Substitutions in a minibinder against a PepSY domain-containing protein

The target is a PepSY domain-containing protein from Hyphomicrobiales.

Target sequence: MNDIMSFSAAEMLAKIWSIQQALEDAGIDHSPTIYRDDAISIVANPPGEKWEIDVCEDGSVDFEVFKSTSMQGEAELHAAIATVKTENEA

Starting binder sequence: NLAGLPVEEARRVLLEEGKRAAREAAAEAPPSEIDWEEVVYRAAQVIERLFKEIVSEIKDPEELRRHKRAAYEVFIEAYDYMKAYKKALQ

The predicted pose of the binder on its target:
């Protein structure tokens, strides 16, 4: 019988649930989302950080941490936007 | 007969049957004894089995891709459902 798709939803979802339980036990806010066609992602927000946890179709887990800086205001927001715009135009 | 369902109908069927499977699995134990990893795994197995049946006669690669994306969205919705259900029983 031909394998139409390399897809193991039961294994992926069980791993997502296990990761979610560990996050809840640690008191870390999180939610699932989809960024890619081959993974389900968990976005977590521990204090001062954002975590992206990708549970992939092959069972692998990709983990990325984004660290926050100090709280800033609206003027700093517009300055940051302008900076990125200038860099993208270069 | 589920084979060949359009993607929007497939989404509805997968979600409803996944939720039903979760409720049936959870009902097998008193609330304090529910093995939520088992509940999640059984619901995911139902969704995966029905997905494979739905796409079994679909030959267009783009139609297959749309159905796969919808199945992942269903997994996220079913995950949210089971998380809320677990919380409601606590």
């Amino acid at each position: 019988m031909n394998d139409i798709m390399s897809f193991s939803a039961a294994e992926m979802l069980a791993k997502i649930w296990s990761i979610q339980q560990a996050l809840e036990d640690a008191g870390i806010d999180h939610s699932p989302t989809i960024y890619r066609d081959d993974a389900i992602s968990i976005v977590a927000n521990p204090p001062g950080e954002k975590w992206e946890i990708d549970v992939c179709e092959d069972g692998s887990v990709d983990f990325e941490v984004f660290k926050s800086t100090s709280m800033q205001g609206e003027a700093e927001l517009h300055a940051a936007i302008a900076t990125v715009k200038t860099e993208n135009e270069a | 007969n589920l084979a060949g369902l359009p993607v929007e109908e497939a989404r509805r069927v997968l979600l409803e049957e996944g939720k039903r499977a979760a409720r049936e699995a959870a009902a097998e134990a008193p609330p304090s004894e529910i093995d939520w990893e088992e509940v999640v795994y059984r619901a995911a197995q139902v969704i995966e089995r029905l997905f494979k049946e739905i796409v079994s006669e679909i030959k267009d690669p783009e139609e297959l891709r749309r159905h796969k994306r919808a199945a992942y969205e269903v997994f996220i919705e079913a995950y949210d459902y089971m998380k809320a259900y677990k919380k409601a029983l606590q």

All structures here are predicted, and every binding outcome is inferred from them rather than measured.

If V40A is engineered into the starting binder, the target is predicted to find it an essentially unchanged partner. Val40, on the binder's second helix, lies against target Leu13 and Trp17, whereas alanine reaches only Trp17. Elsewhere, binder Lys86 gains a hydrogen bond to target Gln21, which may offset the lost packing. The substitution is not kept.

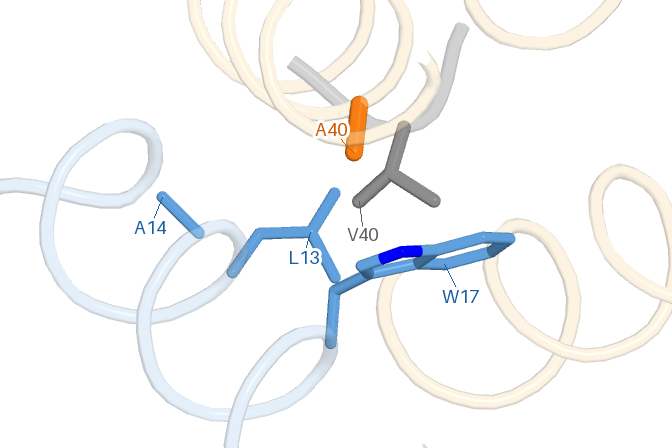
V40A, with the old side chain in gray, the new one in orange, and target Leu13, Ala14 and Trp17 in blue. Here and below, any dashes link polar atoms that lie close in one sampled model; only those that persist from model to model count as bonds in the text.

If W36Y is made, the binder is expected to bind about as well as before. Trp36, also on the second helix, rests against target Trp17, but the position of the tyrosine is uncertain, so the contacts cannot explain the tolerance. The starting sequence remains the best design so far.

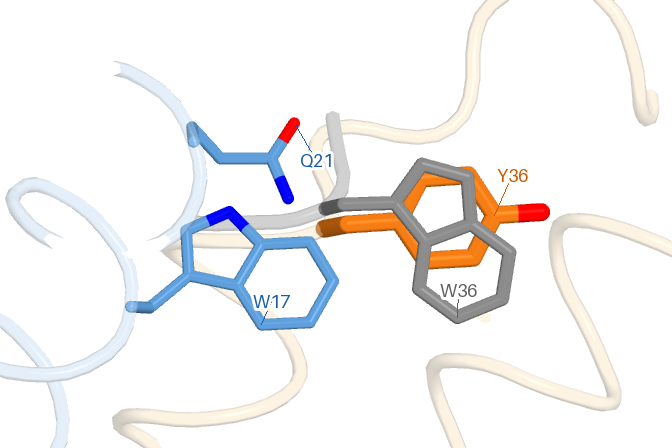
W36Y beside target Trp17 and Gln21.

If A44G goes ahead, the starting design is predicted to be far outperformed. Ala44 presses on target Ala10 and Leu13 from the second helix, while glycine only grazes these and Ala9. On the binder's third helix, Arg65 and Tyr72 gain contact with target Asp37, the tyrosine through a backbone hydrogen bond as well as packing, although Leu64 leaves target Ile4. Glycine usually costs a helix stability, so removing the methyl group may compensate by letting the binder settle differently. The substitution is carried forward.

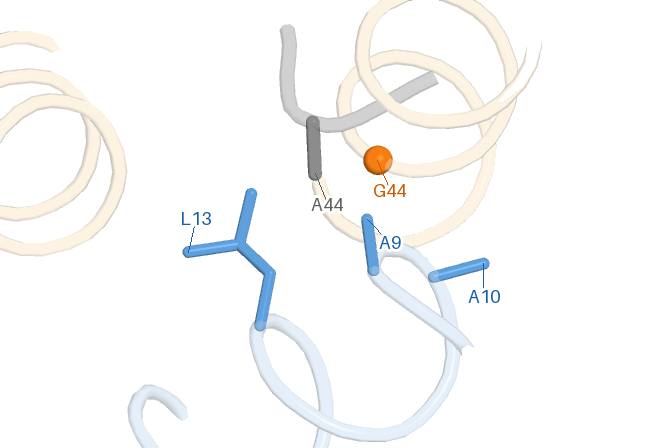
A44G with target Ala9, Ala10 and Leu13.

Y72W is computed to be strongly unfavorable relative to this new best design. Binder Tyr72 lies among target Phe7, Met12, Ile34, Asp37, Asp38 and Ile40, and hydrogen bonds to Glu57 and the Asp37 backbone. Tryptophan retains the backbone bond and most of the packing, but loses Ile34 and the bond to Glu57. The site appears to suit a ring tipped with a hydroxyl.

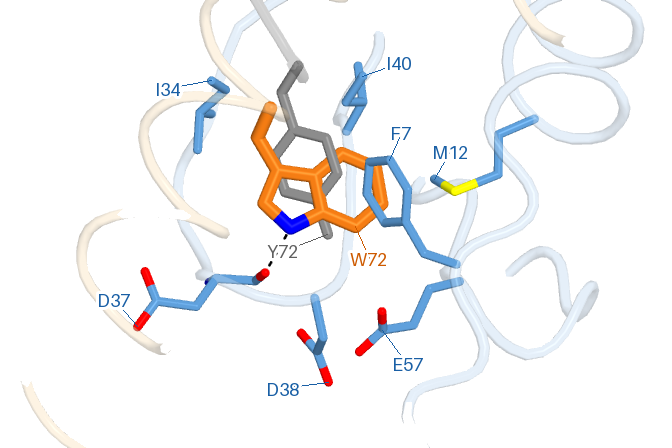
Y72W among target Phe7, Met12, Ile34, Asp37, Ile40 and Glu57.

The short version for V40W: likely much worse binding. Like valine, the tryptophan touches target Leu13 and Trp17, and it adds a hydrogen bond to the Leu13 backbone. However, binder Glu48 loses its bond to the backbone of target Ala10, and binder Tyr79 its bond to target Gln21. The bulky ring may gain local contact at the expense of the wider fit.

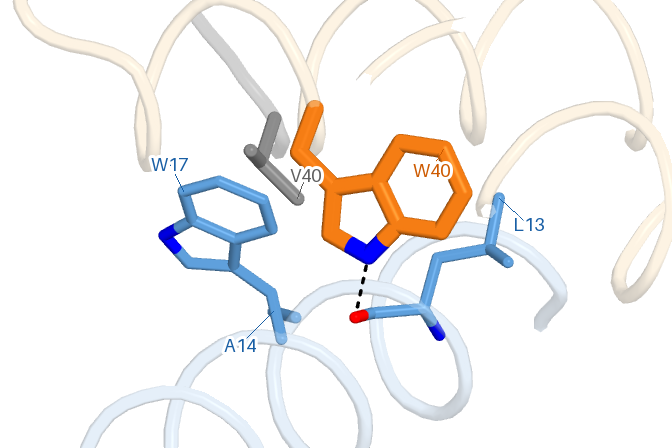
V40W with target Leu13, Ala14 and Trp17.

With M82T engineered in, the target is predicted to find the binder a far looser partner. Met82, on the third helix, spans target Leu13 and Trp17, while threonine touches only Trp17. A short, branched, polar side chain probably cannot cover this hydrophobic surface as flexible methionine does, and it is also less suited to a helix.

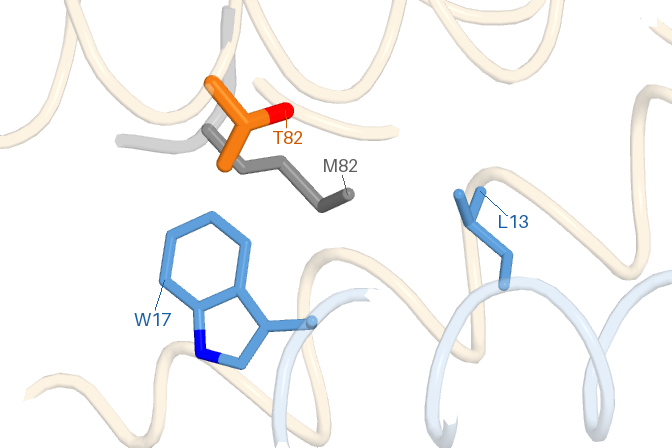
M82T beside target Leu13 and Trp17.

If Y72A is made, the binder is expected to bind far worse. Of the tyrosine's target neighbors, alanine keeps only Ile34 and Ile40, and the hydrogen bonds to Asp37 and Glu57 disappear. Binder Glu48 also loses its bonds to the target backbone, suggesting that the ring helps seat more than its own surroundings. The best design so far still carries A44G alone.

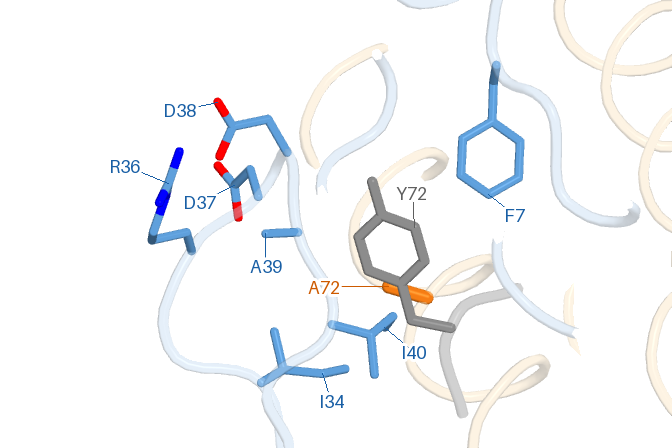
Y72A among target Phe7, Ile34, Asp37, Asp38 and Ile40.

If F51S goes ahead, the best design so far is predicted to remain the better binder. Phe51, on the second helix, meets target Phe7, whereas serine merely brushes target Met5. Neighboring aromatic rings shield each other from water, and a small polar side chain probably leaves that part of the target more exposed.

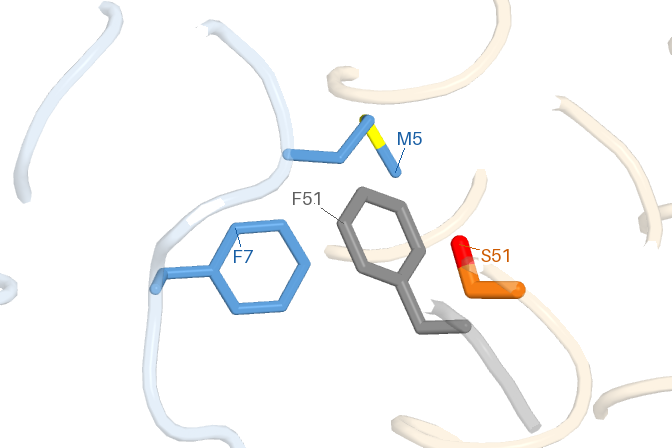
F51S near target Met5 and Phe7.

Y41R is modelled as unfavorable. On the second helix, Tyr41 covers target Ala10, and arginine exchanges that contact for a salt bridge with target Glu11. Binder Arg65 and Tyr72 also lose their hold on target Asp37. A charge pair competing with water may be too little to repay these losses.

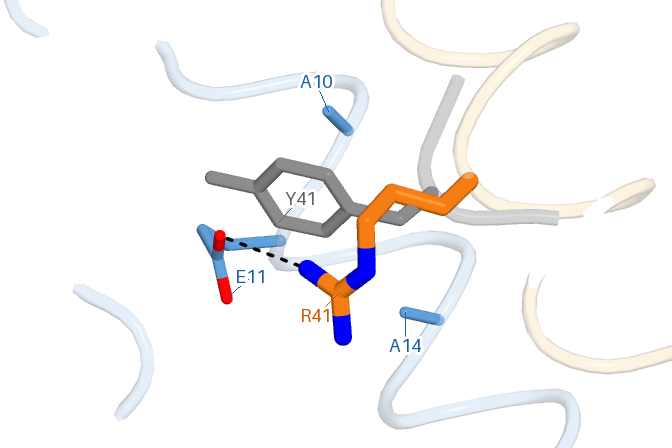
Y41R with target Ala10, Glu11 and Ala14.

For K52L, the prediction in brief is worse binding. Lys52, on the second helix, has only glancing contact with target Phe7, while leucine settles against target Ile4. An added hydrophobic contact would ordinarily seem helpful, and the contacts do not explain why this design falls behind.

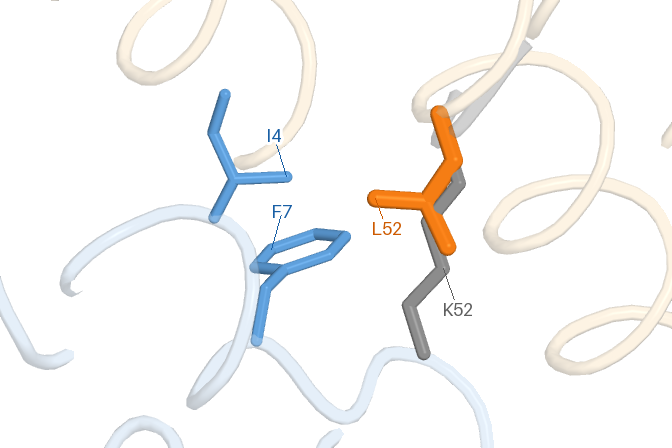
K52L near target Ile4 and Phe7.

If K83W is built into the binder, the target is expected to find it a looser partner. Lys83, on the third helix, forms a salt bridge with target Glu24. Tryptophan spreads over target Trp17, Gln21 and Glu24 but cannot pair with the charge, and nearby binder Tyr79 loses its hydrogen bond to Gln21. Polar pairing seems to matter more here than added surface.

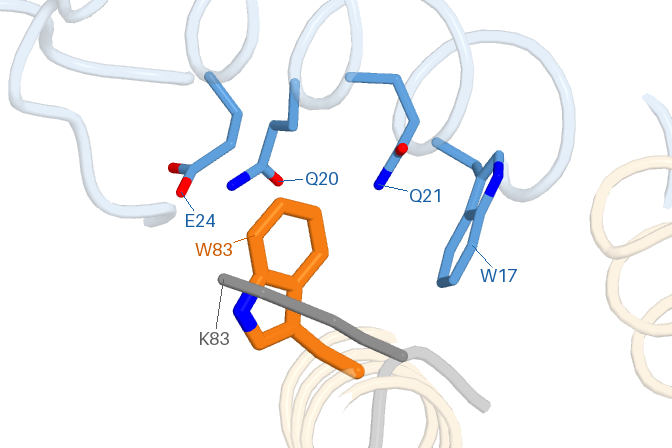
K83W with target Trp17, Gln20, Gln21 and Glu24.

Making E48H is predicted to leave the binder binding less well. From the second helix, Glu48 hydrogen bonds to the backbone of target Ala9 and Ala10, at the start of a helix, where free amide groups suit a carboxylate. Histidine bonds to the backbone of target Phe7 and Ala9 instead, and binder Phe51 loses contact with Phe7. The missing negative charge and altered geometry probably both contribute.

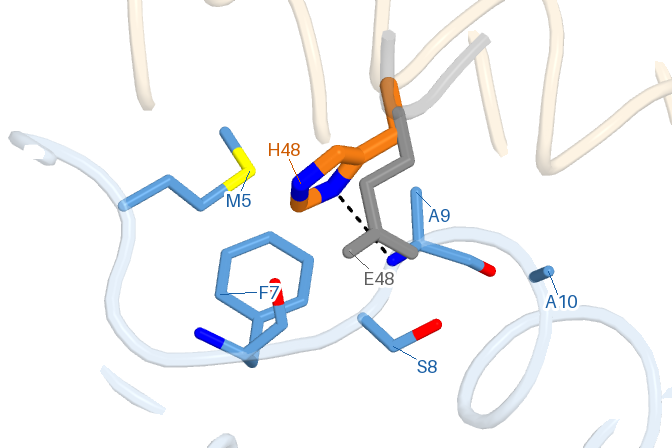
E48H beside target Phe7, Ser8, Ala9 and Ala10.

If F75L goes ahead, the best design so far is expected to be outperformed. Phe75, on the third helix, contacts target Phe7, Ala9, Met12, Ile16 and Ile40. Leucine keeps Ala9, Met12 and Ile40 and adds Leu13, while binder Ala71, Ile76 and Tyr79 gain contact with target Phe7, Ile40 and Ile16, respectively. A somewhat smaller hydrophobic residue may let its neighbors close in. F75L is carried forward with A44G.

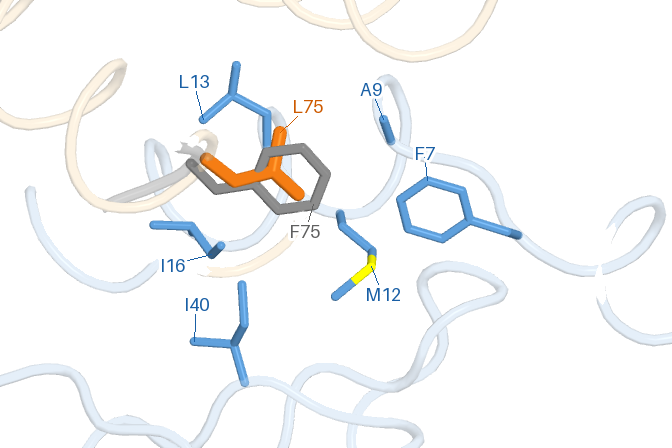
F75L among target Phe7, Ala9, Met12, Leu13, Ile16 and Ile40.

L75A, made in this updated design, is computed to be unfavorable. Alanine touches only target Leu13, giving up Ala9, Met12 and Ile40, and binder Glu48 loses its bonds to the target backbone. A methyl group probably underfills the hydrophobic space that leucine occupies, and leucine stays.

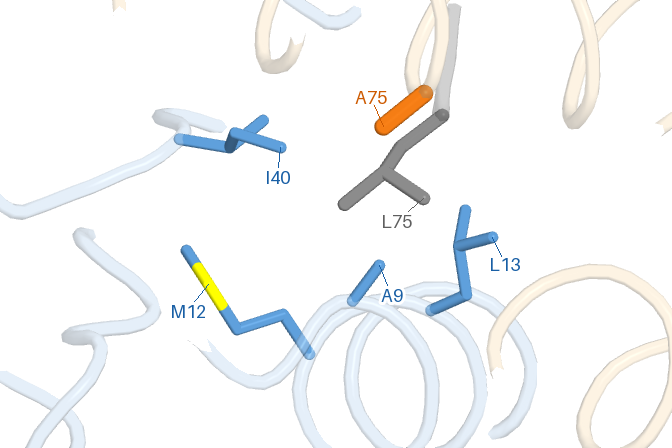
L75A with target Ala9, Met12, Leu13 and Ile40.

The short version for A43S: likely no change in binding. Alanine and serine alike only skim target Leu13 from the second helix. The position seems too peripheral for an added hydroxyl to matter, and the substitution is not kept.

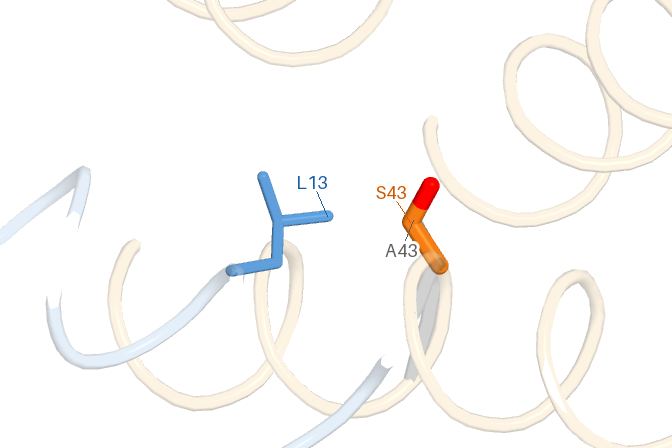
A43S near target Leu13.

If Y72W is engineered into the design carrying A44G and F75L, the target is predicted to find it a looser partner. Tryptophan retains all the tyrosine's packing partners and also lies against target Ala39 and Glu57, but it makes neither hydrogen bond, to Glu57 or to the Asp37 backbone. Both tryptophan designs lack the Glu57 bond, which points to a role for the tyrosine hydroxyl.

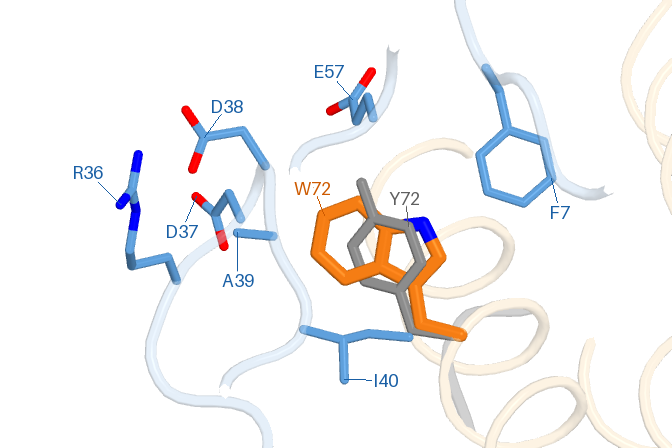
Y72W among target Phe7, Asp37, Asp38, Ala39, Ile40 and Glu57.

If Q45Y is made, the binder is expected to bind about equally well. Gln45, on the second helix, scarcely reaches target Ala10, and the larger ring adds no real packing. Binder Tyr41 loses a hydrogen bond to target Glu11 without apparent cost. Glutamine is retained.

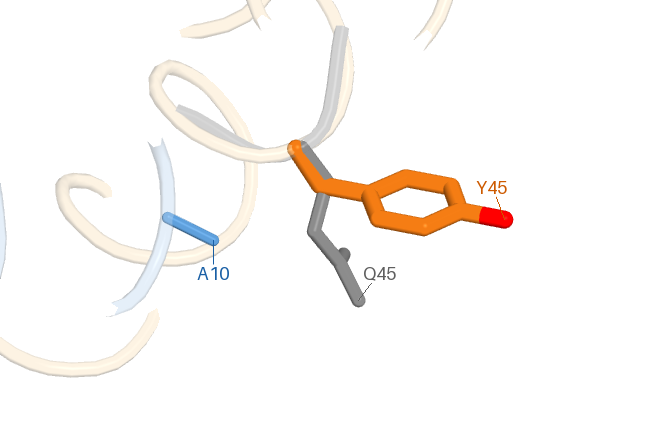
Q45Y near target Ala10.

If V40A goes ahead alongside A44G and F75L, the best design so far is predicted to be outperformed. Here alanine keeps both of valine's target contacts, Leu13 and Trp17. Binder Tyr41 trades its hydrogen bond to target Glu11 for packing against Glu11 and Ala14, and binder Gln45 meets target Ala10, although binder Met82 leaves Leu13. The same substitution was neutral in the starting design, so the intervening changes may have created a fit in which a small residue allows closer approach. It is kept.

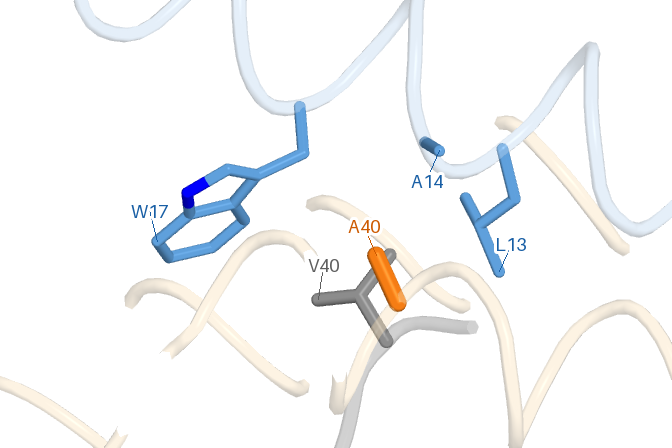
V40A with target Leu13, Ala14 and Trp17.

The best design overall combines V40A, A44G and F75L. Its interface is modelled with confidence, and it is predicted to bind far better than the starting design.

Final binder sequence: NLAGLPVEEARRVLLEEGKRAAREAAAEAPPSEIDWEEVAYRAGQVIERLFKEIVSEIKDPEELRRHKRAAYEVLIEAYDYMKAYKKALQ

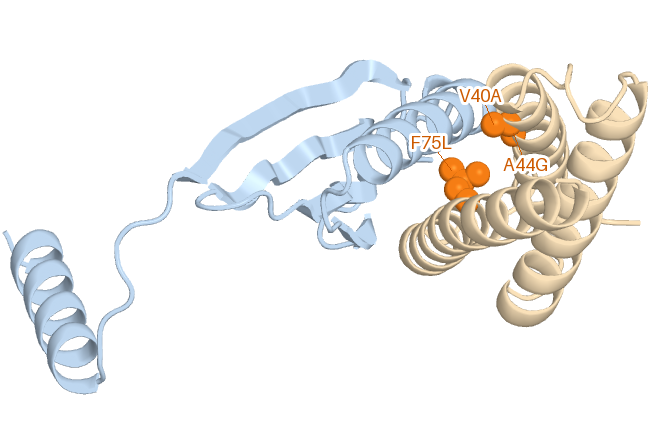
The whole final complex, with the target in pale blue, the binder in pale orange, and the side chains that differ from the start as orange spheres.

Against this target, the predictions favor a closely fitted hydrophobic face with specific polar contacts. On the binder's third helix, they favor tyrosine at 72 to combine packing with bonds to target Asp37 and Glu57, leucine at 75 over phenylalanine or alanine, methionine at 82 against target Trp17, and lysine at 83 opposite target Glu24. On the second helix, they favor glutamate at 48 for the backbone of target Ala9 and Ala10, and aromatic rings at 41 and 51 to cover target Ala10 and Phe7. Near target Leu13 they prefer small residues: glycine at 44 and, with Gly44 and Leu75 in place, alanine at 40.

Binder positions 36, 43 and 45 each tolerate the substitution tried, without predicted gain. The predictions argue against bulk at 40, leucine at 52, cutting the main hydrophobic side chains down to small ones, and giving up the polar contacts at 72 or 83 for a larger ring.